Engineer: The target is a DUF3168 domain-containing protein, and the site spans helices, strands and neighbouring loops. The binder is an antibody Fv, numbered sequentially along each chain.

Target: MDEVFWALLSGSSAVQSLVGERIFWGIAPQSAGLPYLVLNIISATDNPHMQGAGGFFQYRVQVDSYGADRSAARTLSRAVRGEINGTRAGEIRLILFDAEREIFESGADGRPFRISQDYIVTWRPDHG

Starting design: VH: EVKLLESGGGLVQPGGSQKLSCAASGFTAKYPIISWVRQAPGKGLEWIGEIVTLNGKTNYTPSLKDKFIISRDNAKNTLYLQMSKVRSEDTALYYCARRGRPGLEYWGQGTTLTVSS VL: DIVMTQAAFSNPVTLGTSASISCRSSKSLTGSNGYGNFYWYLQKPGQSPQLLIYQVSKRFSGVPDRFSSSGSGTDFTLRISRVEAEDVGVYYCAQRSAVLLTFGGGTKLEIK

Analyst: The structures and outcomes here are all computed, with no measurement behind them. Binder residues carry VH or VL, and those without a chain label belong to the target.

Engineer: What happens with VH Leu54→Met + VH Lys57→Glu + VL Asn33→Pro?

Analyst: VH Leu54 rests against Val4, Leu8 and Ala89, VH Lys57 forms a salt bridge with Glu83, and VL Asn33 touches Ser31. The modelled interaction gets weaker, and no reliable pose emerges. Placing a negative charge beside Glu83 is a plausible cause, though the other edits may contribute.

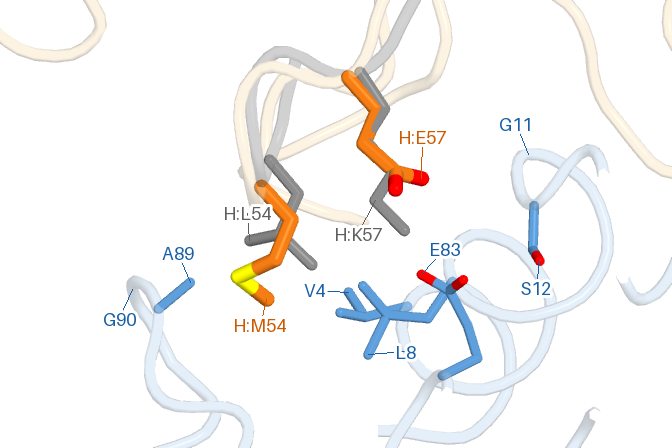
VH Leu54→Met and VH Lys57→Glu near Val4, Leu8, Glu83 and Ala89, with old side chains gray, new ones orange and target residues blue. The close-ups each come from a single predicted structure, whose polar contacts are dashed; a bond that most other predictions lack is treated as absent in the text.

Engineer: And VH Arg99→Trp + VL Asn37→Lys?

Analyst: VH Arg99, in CDR-H3, hydrogen-bonds to the Ser10 backbone and pairs with the charge of Glu21, which VL Asn37 also touches. Predicted binding is far weaker than at the start, with no dependable placement. Tryptophan probably cannot replace arginine's polar contacts, but its effect isn't isolated.

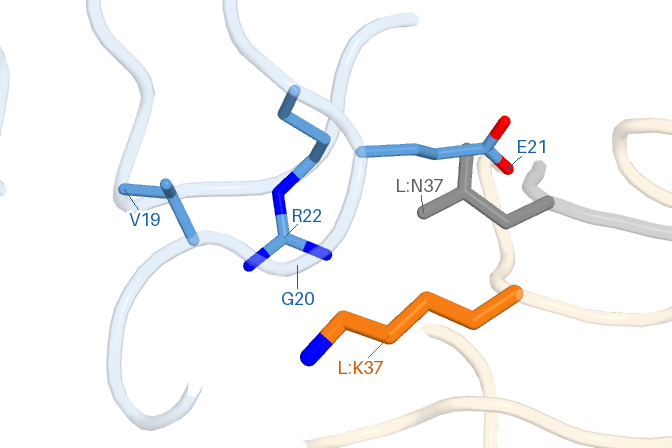
VL Asn37→Lys beside Gly20, Glu21 and Arg22.

Engineer: What about VH Arg99→Ala + VL Tyr35→Met?

Analyst: That changes the same arginine and a CDR-L1 ring lying against Phe24 and Ser31. The modelled interaction weakens sharply, leaving the pose uncertain. Alanine lacks arginine's reach and charge, and methionine lacks a flat aromatic face, so either loss could matter.

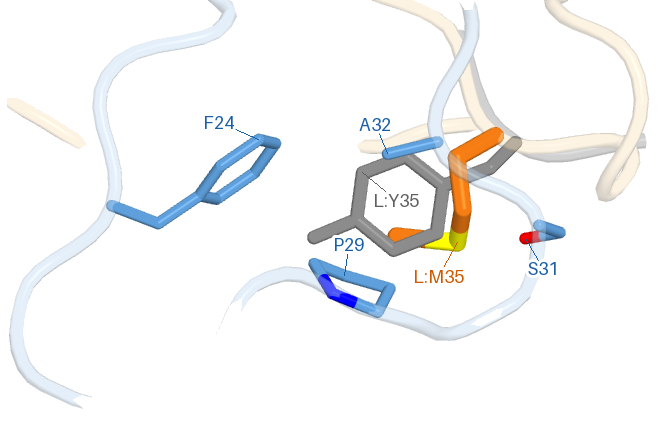
VL Tyr35→Met, laid onto the earlier pose, near Phe24, Pro29 and Ser31.

Engineer: How does VH Arg98→Asn + VH Arg99→Asn + VL Asn33→Leu fare?

Analyst: VH Arg98 only grazes Glu3, while VH Arg99 holds Ser10 and Glu21 and VL Asn33 meets Ser31. This variant is predicted to bind much more weakly and cannot be placed reliably. Removing two positive charges near target glutamates may be the cost.

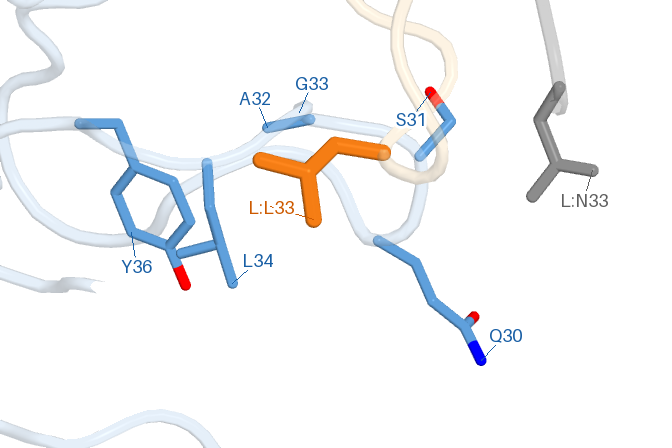
VL Asn33→Leu, superimposed on the earlier pose, near Gln30, Ser31 and Ala32.

Engineer: And VH Arg99→Glu + VH Gly100→Ser + VL Tyr35→Ile?

Analyst: VH Gly100 brushes Trp6 and Glu21, next to the arginine that pairs with Glu21, and VL Tyr35 lies on Phe24 and Ser31. The modelled interaction gets far weaker, without a trustworthy pose. Glutamate could repel Glu21. Large, small, polar and acidic replacements for VH Arg99 all accompany large losses, suggesting that the arginine matters, although it never changes alone.

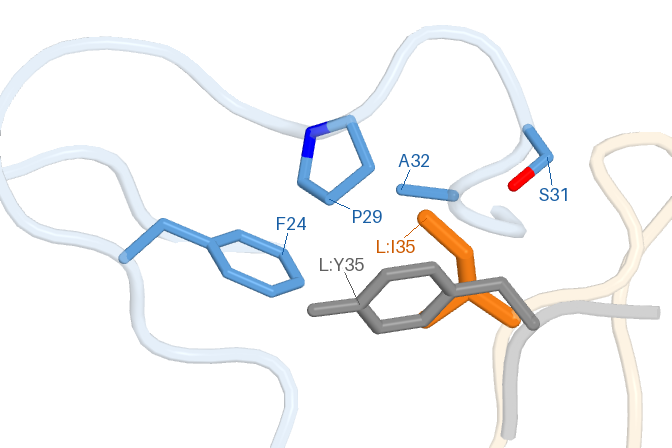
VL Tyr35→Ile, laid onto the earlier pose, beside Phe24, Ser31 and Ala32.

Engineer: What comes of VH Lys30→Asn + VH Asn59→Tyr + VL Tyr39→Asn?

Analyst: VH Lys30 forms a salt bridge with Asp126, VH Asn59 hydrogen-bonds to the Gly11 backbone, and VL Tyr39 hydrogen-bonds to Glu21. Predicted binding weakens greatly, and the arrangement is unresolved. Such contacts depend on charge, length and direction, so all of them could be disrupted.

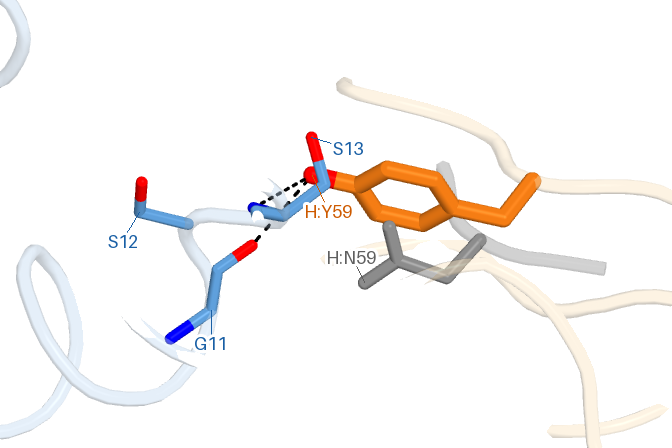
VH Asn59→Tyr near Gly11, Ser12 and Ser13.

Engineer: What about VH Lys57→Tyr + VH Gly100→Asn + VL Gly31→Ala?

Analyst: The lysine pairs with Glu83, VH Gly100 skims Trp6 and Glu21, and VL Gly31 has no consistent partner. The result is a much weaker modelled interaction with no settled pose. Losing the charge facing Glu83 may hurt, and replacing glycines could alter loop shapes.

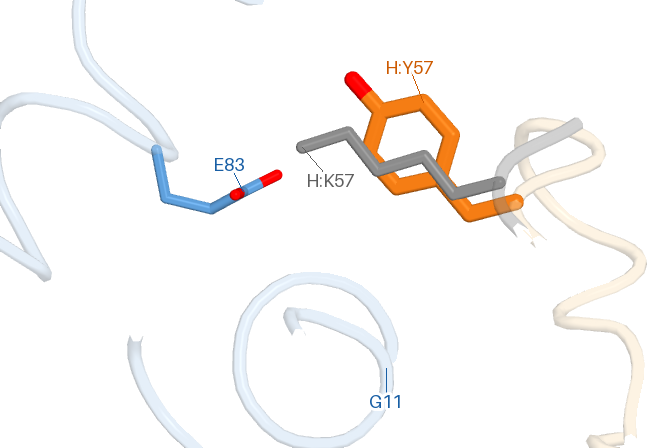
VH Lys57→Tyr with Gly11 and Glu83.

Engineer: And VH Ile33→Val + VH Asn59→Ile + VL Asn33→Leu?

Analyst: The original residues meet Ala7, the Gly11 backbone and Ser31, respectively. Binding is computed to be far weaker, with placement uncertain, so the start remains the best design so far. An isoleucine side chain cannot hydrogen-bond to Gly11, which is one possible explanation.

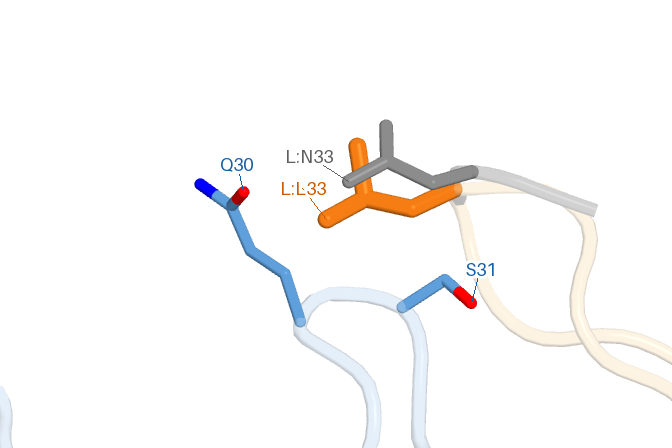
VL Asn33→Leu beside Gln30 and Ser31.

Engineer: What does VL Ser97→Asp do?

Analyst: This CDR-L3 serine lightly touches Gln16 and Gly20. The modelled interaction gets stronger, and the edit is carried forward. The aspartate makes no lasting target contact, but VL Arg96 gains a hydrogen bond to Gln16, and VL Ala98 settles against Gln16 and Ser17. The benefit may come from repositioning the loop. Some contacts disappear, including the salt bridge from VH Arg99 to Glu21, so that bridge alone seems unlikely to explain the arginine's value.

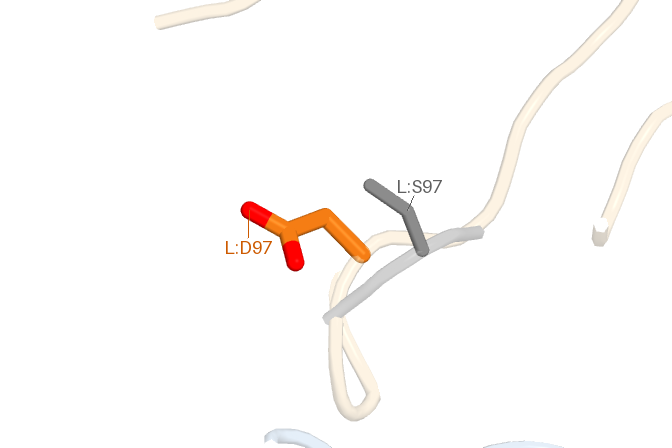
VL Ser97→Asp, with the old binder laid onto the new pose and no target residue close enough to draw.

Engineer: From there, what about VL Tyr35→Phe + VL Ala98→Leu?

Analyst: VL Tyr35 now leans on Arg22, and VL Ala98 on Gln16 and Ser17. The pair weakens the modelled interaction and is dropped. Phenylalanine touches Arg22, Phe24, Pro29 and Ala32, but leucine keeps only Ser17, and VL Arg96 loses its bond to Gln16. Extra bulk may disturb the fit at Gln16, though the missing tyrosine hydroxyl could also matter.

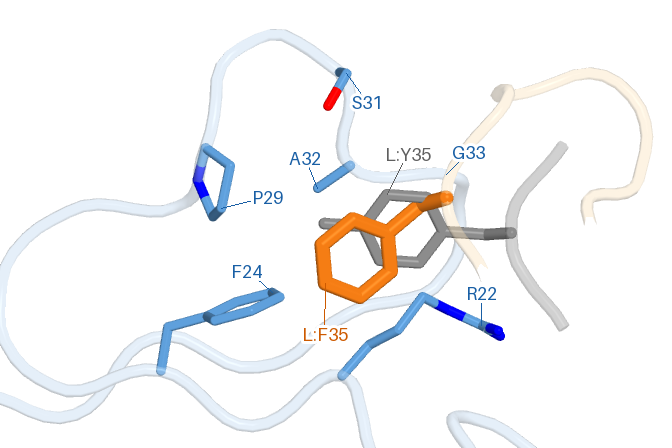
VL Tyr35→Phe among Arg22, Phe24, Pro29 and Ala32.

Engineer: And VL Leu29→Ile?

Analyst: That CDR-L1 leucine has no persistent contact with the target. Predicted binding is essentially unchanged, and the edit isn't adopted here. Isoleucine has no such contact either, which fits a conservative swap outside the interface.

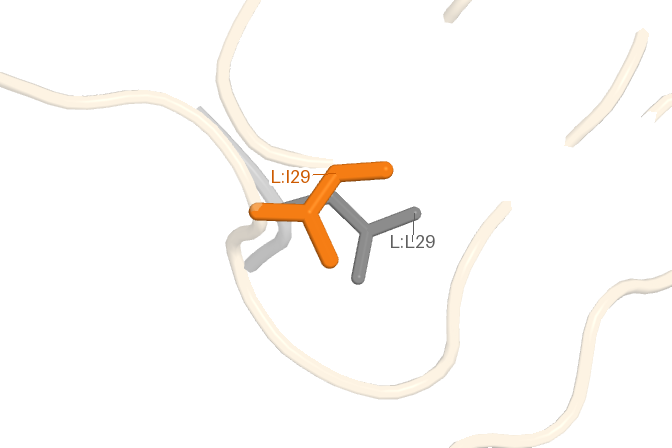
VL Leu29→Ile, with no target residue near enough to show.

Engineer: How about VH Pro32→Tyr + VL Gly31→Ile?

Analyst: Neither original residue steadily engages the target. Together the edits strengthen the modelled interaction, giving a new best design so far. The tyrosine reaches Glu3, while the isoleucine finds no regular partner. VH Arg99 gains packing against Trp6 and Ser10, and VL Asn33 against Ser31, although VL Arg96 loses its Gln16 bond. A closer fit along the target's first helix may help, but neither edit can take sole credit.

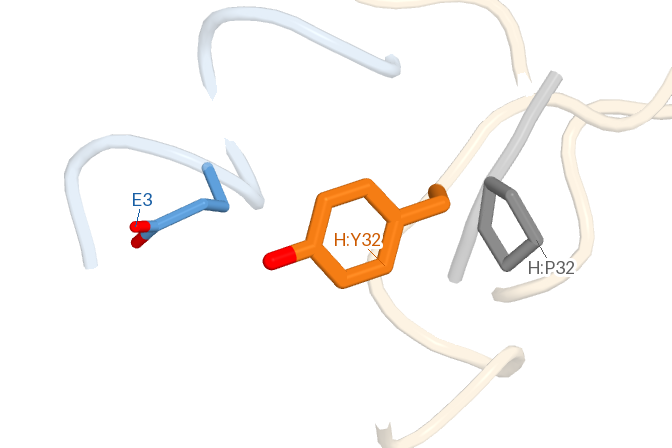
VH Pro32→Tyr beside Glu3.

Engineer: What happens with VH Ile33→Phe + VL Asn37→Gln + VL Val99→Ile?

Analyst: VH Ile33 sits against Trp6, Ala7 and Ser10, VL Asn37 against Glu21, and VL Val99 against Gly11, Ser13 and Gln16. The modelled interaction becomes far weaker. All three replacements keep those partners, with phenylalanine adding Gly11 and glutamine adding Gly20 and a hydrogen bond to Gln16. However, VH Asn59 loses its Gly11 bond, VH Val52 leaves Ala7, and VH Arg99 leaves Trp6. The larger side chains may push their neighbours out of position.

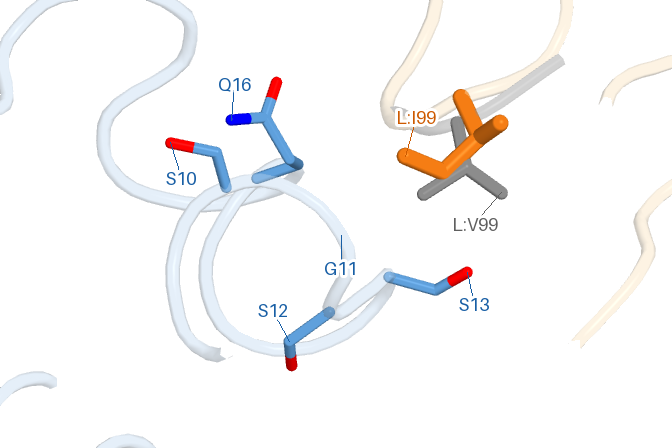
VL Val99→Ile near Gly11, Ser13 and Gln16.

Engineer: And VH Ala29→Phe + VL Leu29→Ile + VL Thr30→Asp?

Analyst: None of these holds a stable target contact in the best design so far. Predicted binding gets stronger, and all three edits are kept. The new residues make no steady contacts either. VL Asn33 shifts from Ser31 to Gly33, and VH Arg99 loses its packing on Trp6, but the contacts don't explain the gain. Since VL Leu29→Ile alone is neutral in an earlier background, the other edits or the combination may be responsible.

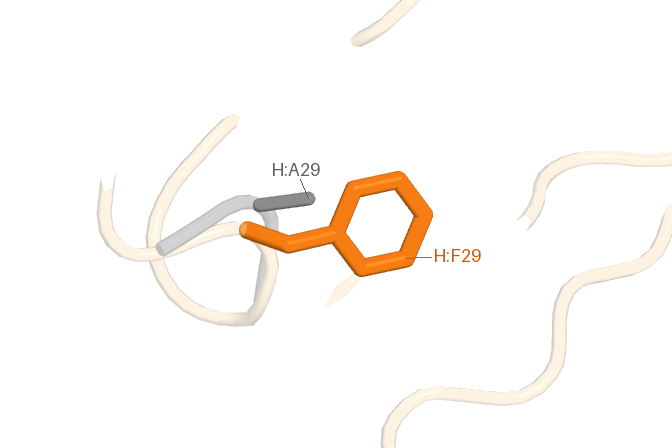
VH Ala29→Phe, with no target residue within drawing range.

Engineer: What does VH Ile33→Tyr do?

Analyst: The CDR-H1 isoleucine still lies against Trp6, Ala7 and Ser10. This single edit makes the modelled interaction much weaker, with no convincing pose. Taken with the phenylalanine variant, it suggests that an aromatic ring is too bulky for this spot on the helix.

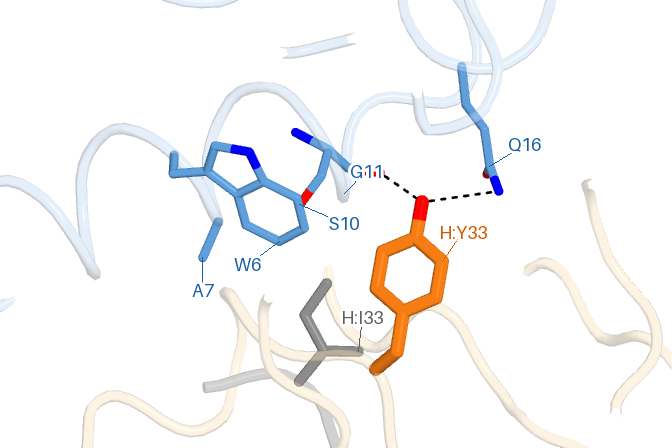
VH Ile33→Tyr near Trp6, Ala7 and Ser10.

Engineer: What about VH Val52→Ala + VH Asn59→Phe?

Analyst: In CDR-H2, the valine touches Ala7 and the asparagine bonds to the Gly11 backbone. Expected binding weakens steeply, and the pose is uncertain. Alanine offers less packing surface, and phenylalanine cannot supply that hydrogen bond. Every variant replacing VH Asn59 fares badly, though each carries other edits.

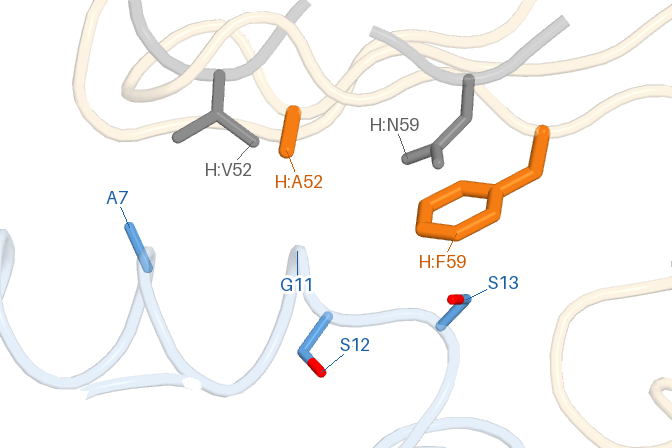
VH Asn59→Phe and VH Val52→Ala near Ala7, Gly11 and Ser13.

Engineer: And VH Gly100→Glu?

Analyst: The glycine makes only glancing contact with Trp6. The modelled interaction stays about level, so the edit is left out. Glutamate also just brushes Trp6. New hydrogen bonds from VH Arg99 to Gln16 and VL Gln55 to Glu21 bring no evident net benefit.

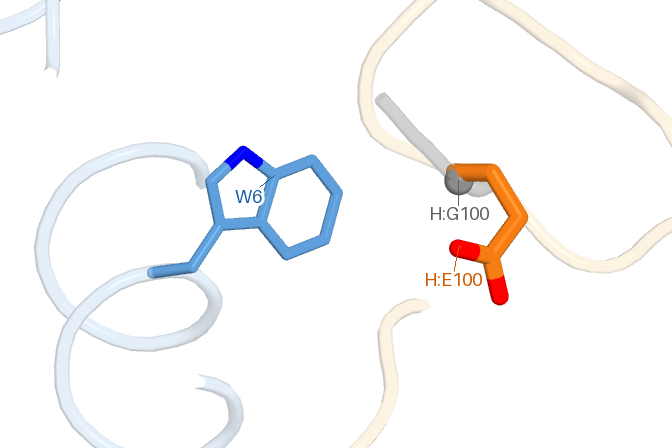
VH Gly100→Glu beside Trp6.

Engineer: Which design is best overall?

Analyst: It carries VH Ala29→Phe + VH Pro32→Tyr + VL Leu29→Ile + VL Thr30→Asp + VL Gly31→Ile + VL Ser97→Asp. Its modelled interaction is far stronger than the starting design's, and its interface is confidently predicted.

Final design: VH: EVKLLESGGGLVQPGGSQKLSCAASGFTFKYYIISWVRQAPGKGLEWIGEIVTLNGKTNYTPSLKDKFIISRDNAKNTLYLQMSKVRSEDTALYYCARRGRPGLEYWGQGTTLTVSS VL: DIVMTQAAFSNPVTLGTSASISCRSSKSIDISNGYGNFYWYLQKPGQSPQLLIYQVSKRFSGVPDRFSSSGSGTDFTLRISRVEAEDVGVYYCAQRDAVLLTFGGGTKLEIK

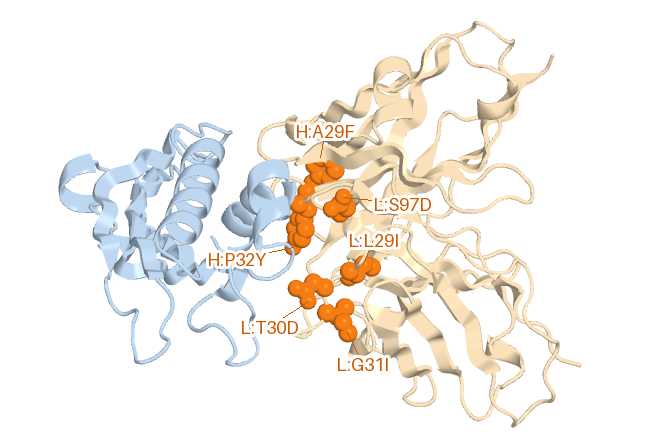
The whole final complex, with the target pale blue, the binder pale orange and side chains that differ from the start as orange spheres.

Engineer: So what does this target want from a binder?

Analyst: Along the target's first helix, the predictions favor aliphatic side chains: VH Ile33 against Trp6, Ala7 and Ser10, VH Val52 on Ala7, and VH Leu54 on Leu8 and nearby Ala89. VH Arg101 also covers Trp6. Compact VL Ala98 and VL Val99 fit around Gln16, and the ring of VL Tyr35 lies on Arg22, Phe24 and Ala32.

They also favor hydrogen bonds from VH Arg99 and VH Asn59 to the backbone at Ser10 and Gly11, and positive or hydroxyl-bearing partners for the glutamates: VH Lys57 for Glu83, VH Lys30 and VH Tyr31 for Glu91, and VL Tyr39 for Glu21.

The clearest thing to avoid is an aromatic ring in place of VH Ile33. Replacing VH Arg99, VH Asn59, VH Lys57 or VL Tyr35 also looks risky, on evidence from combined edits. The predicted gains come from keeping these residues and editing loop positions that have little direct contact with the target.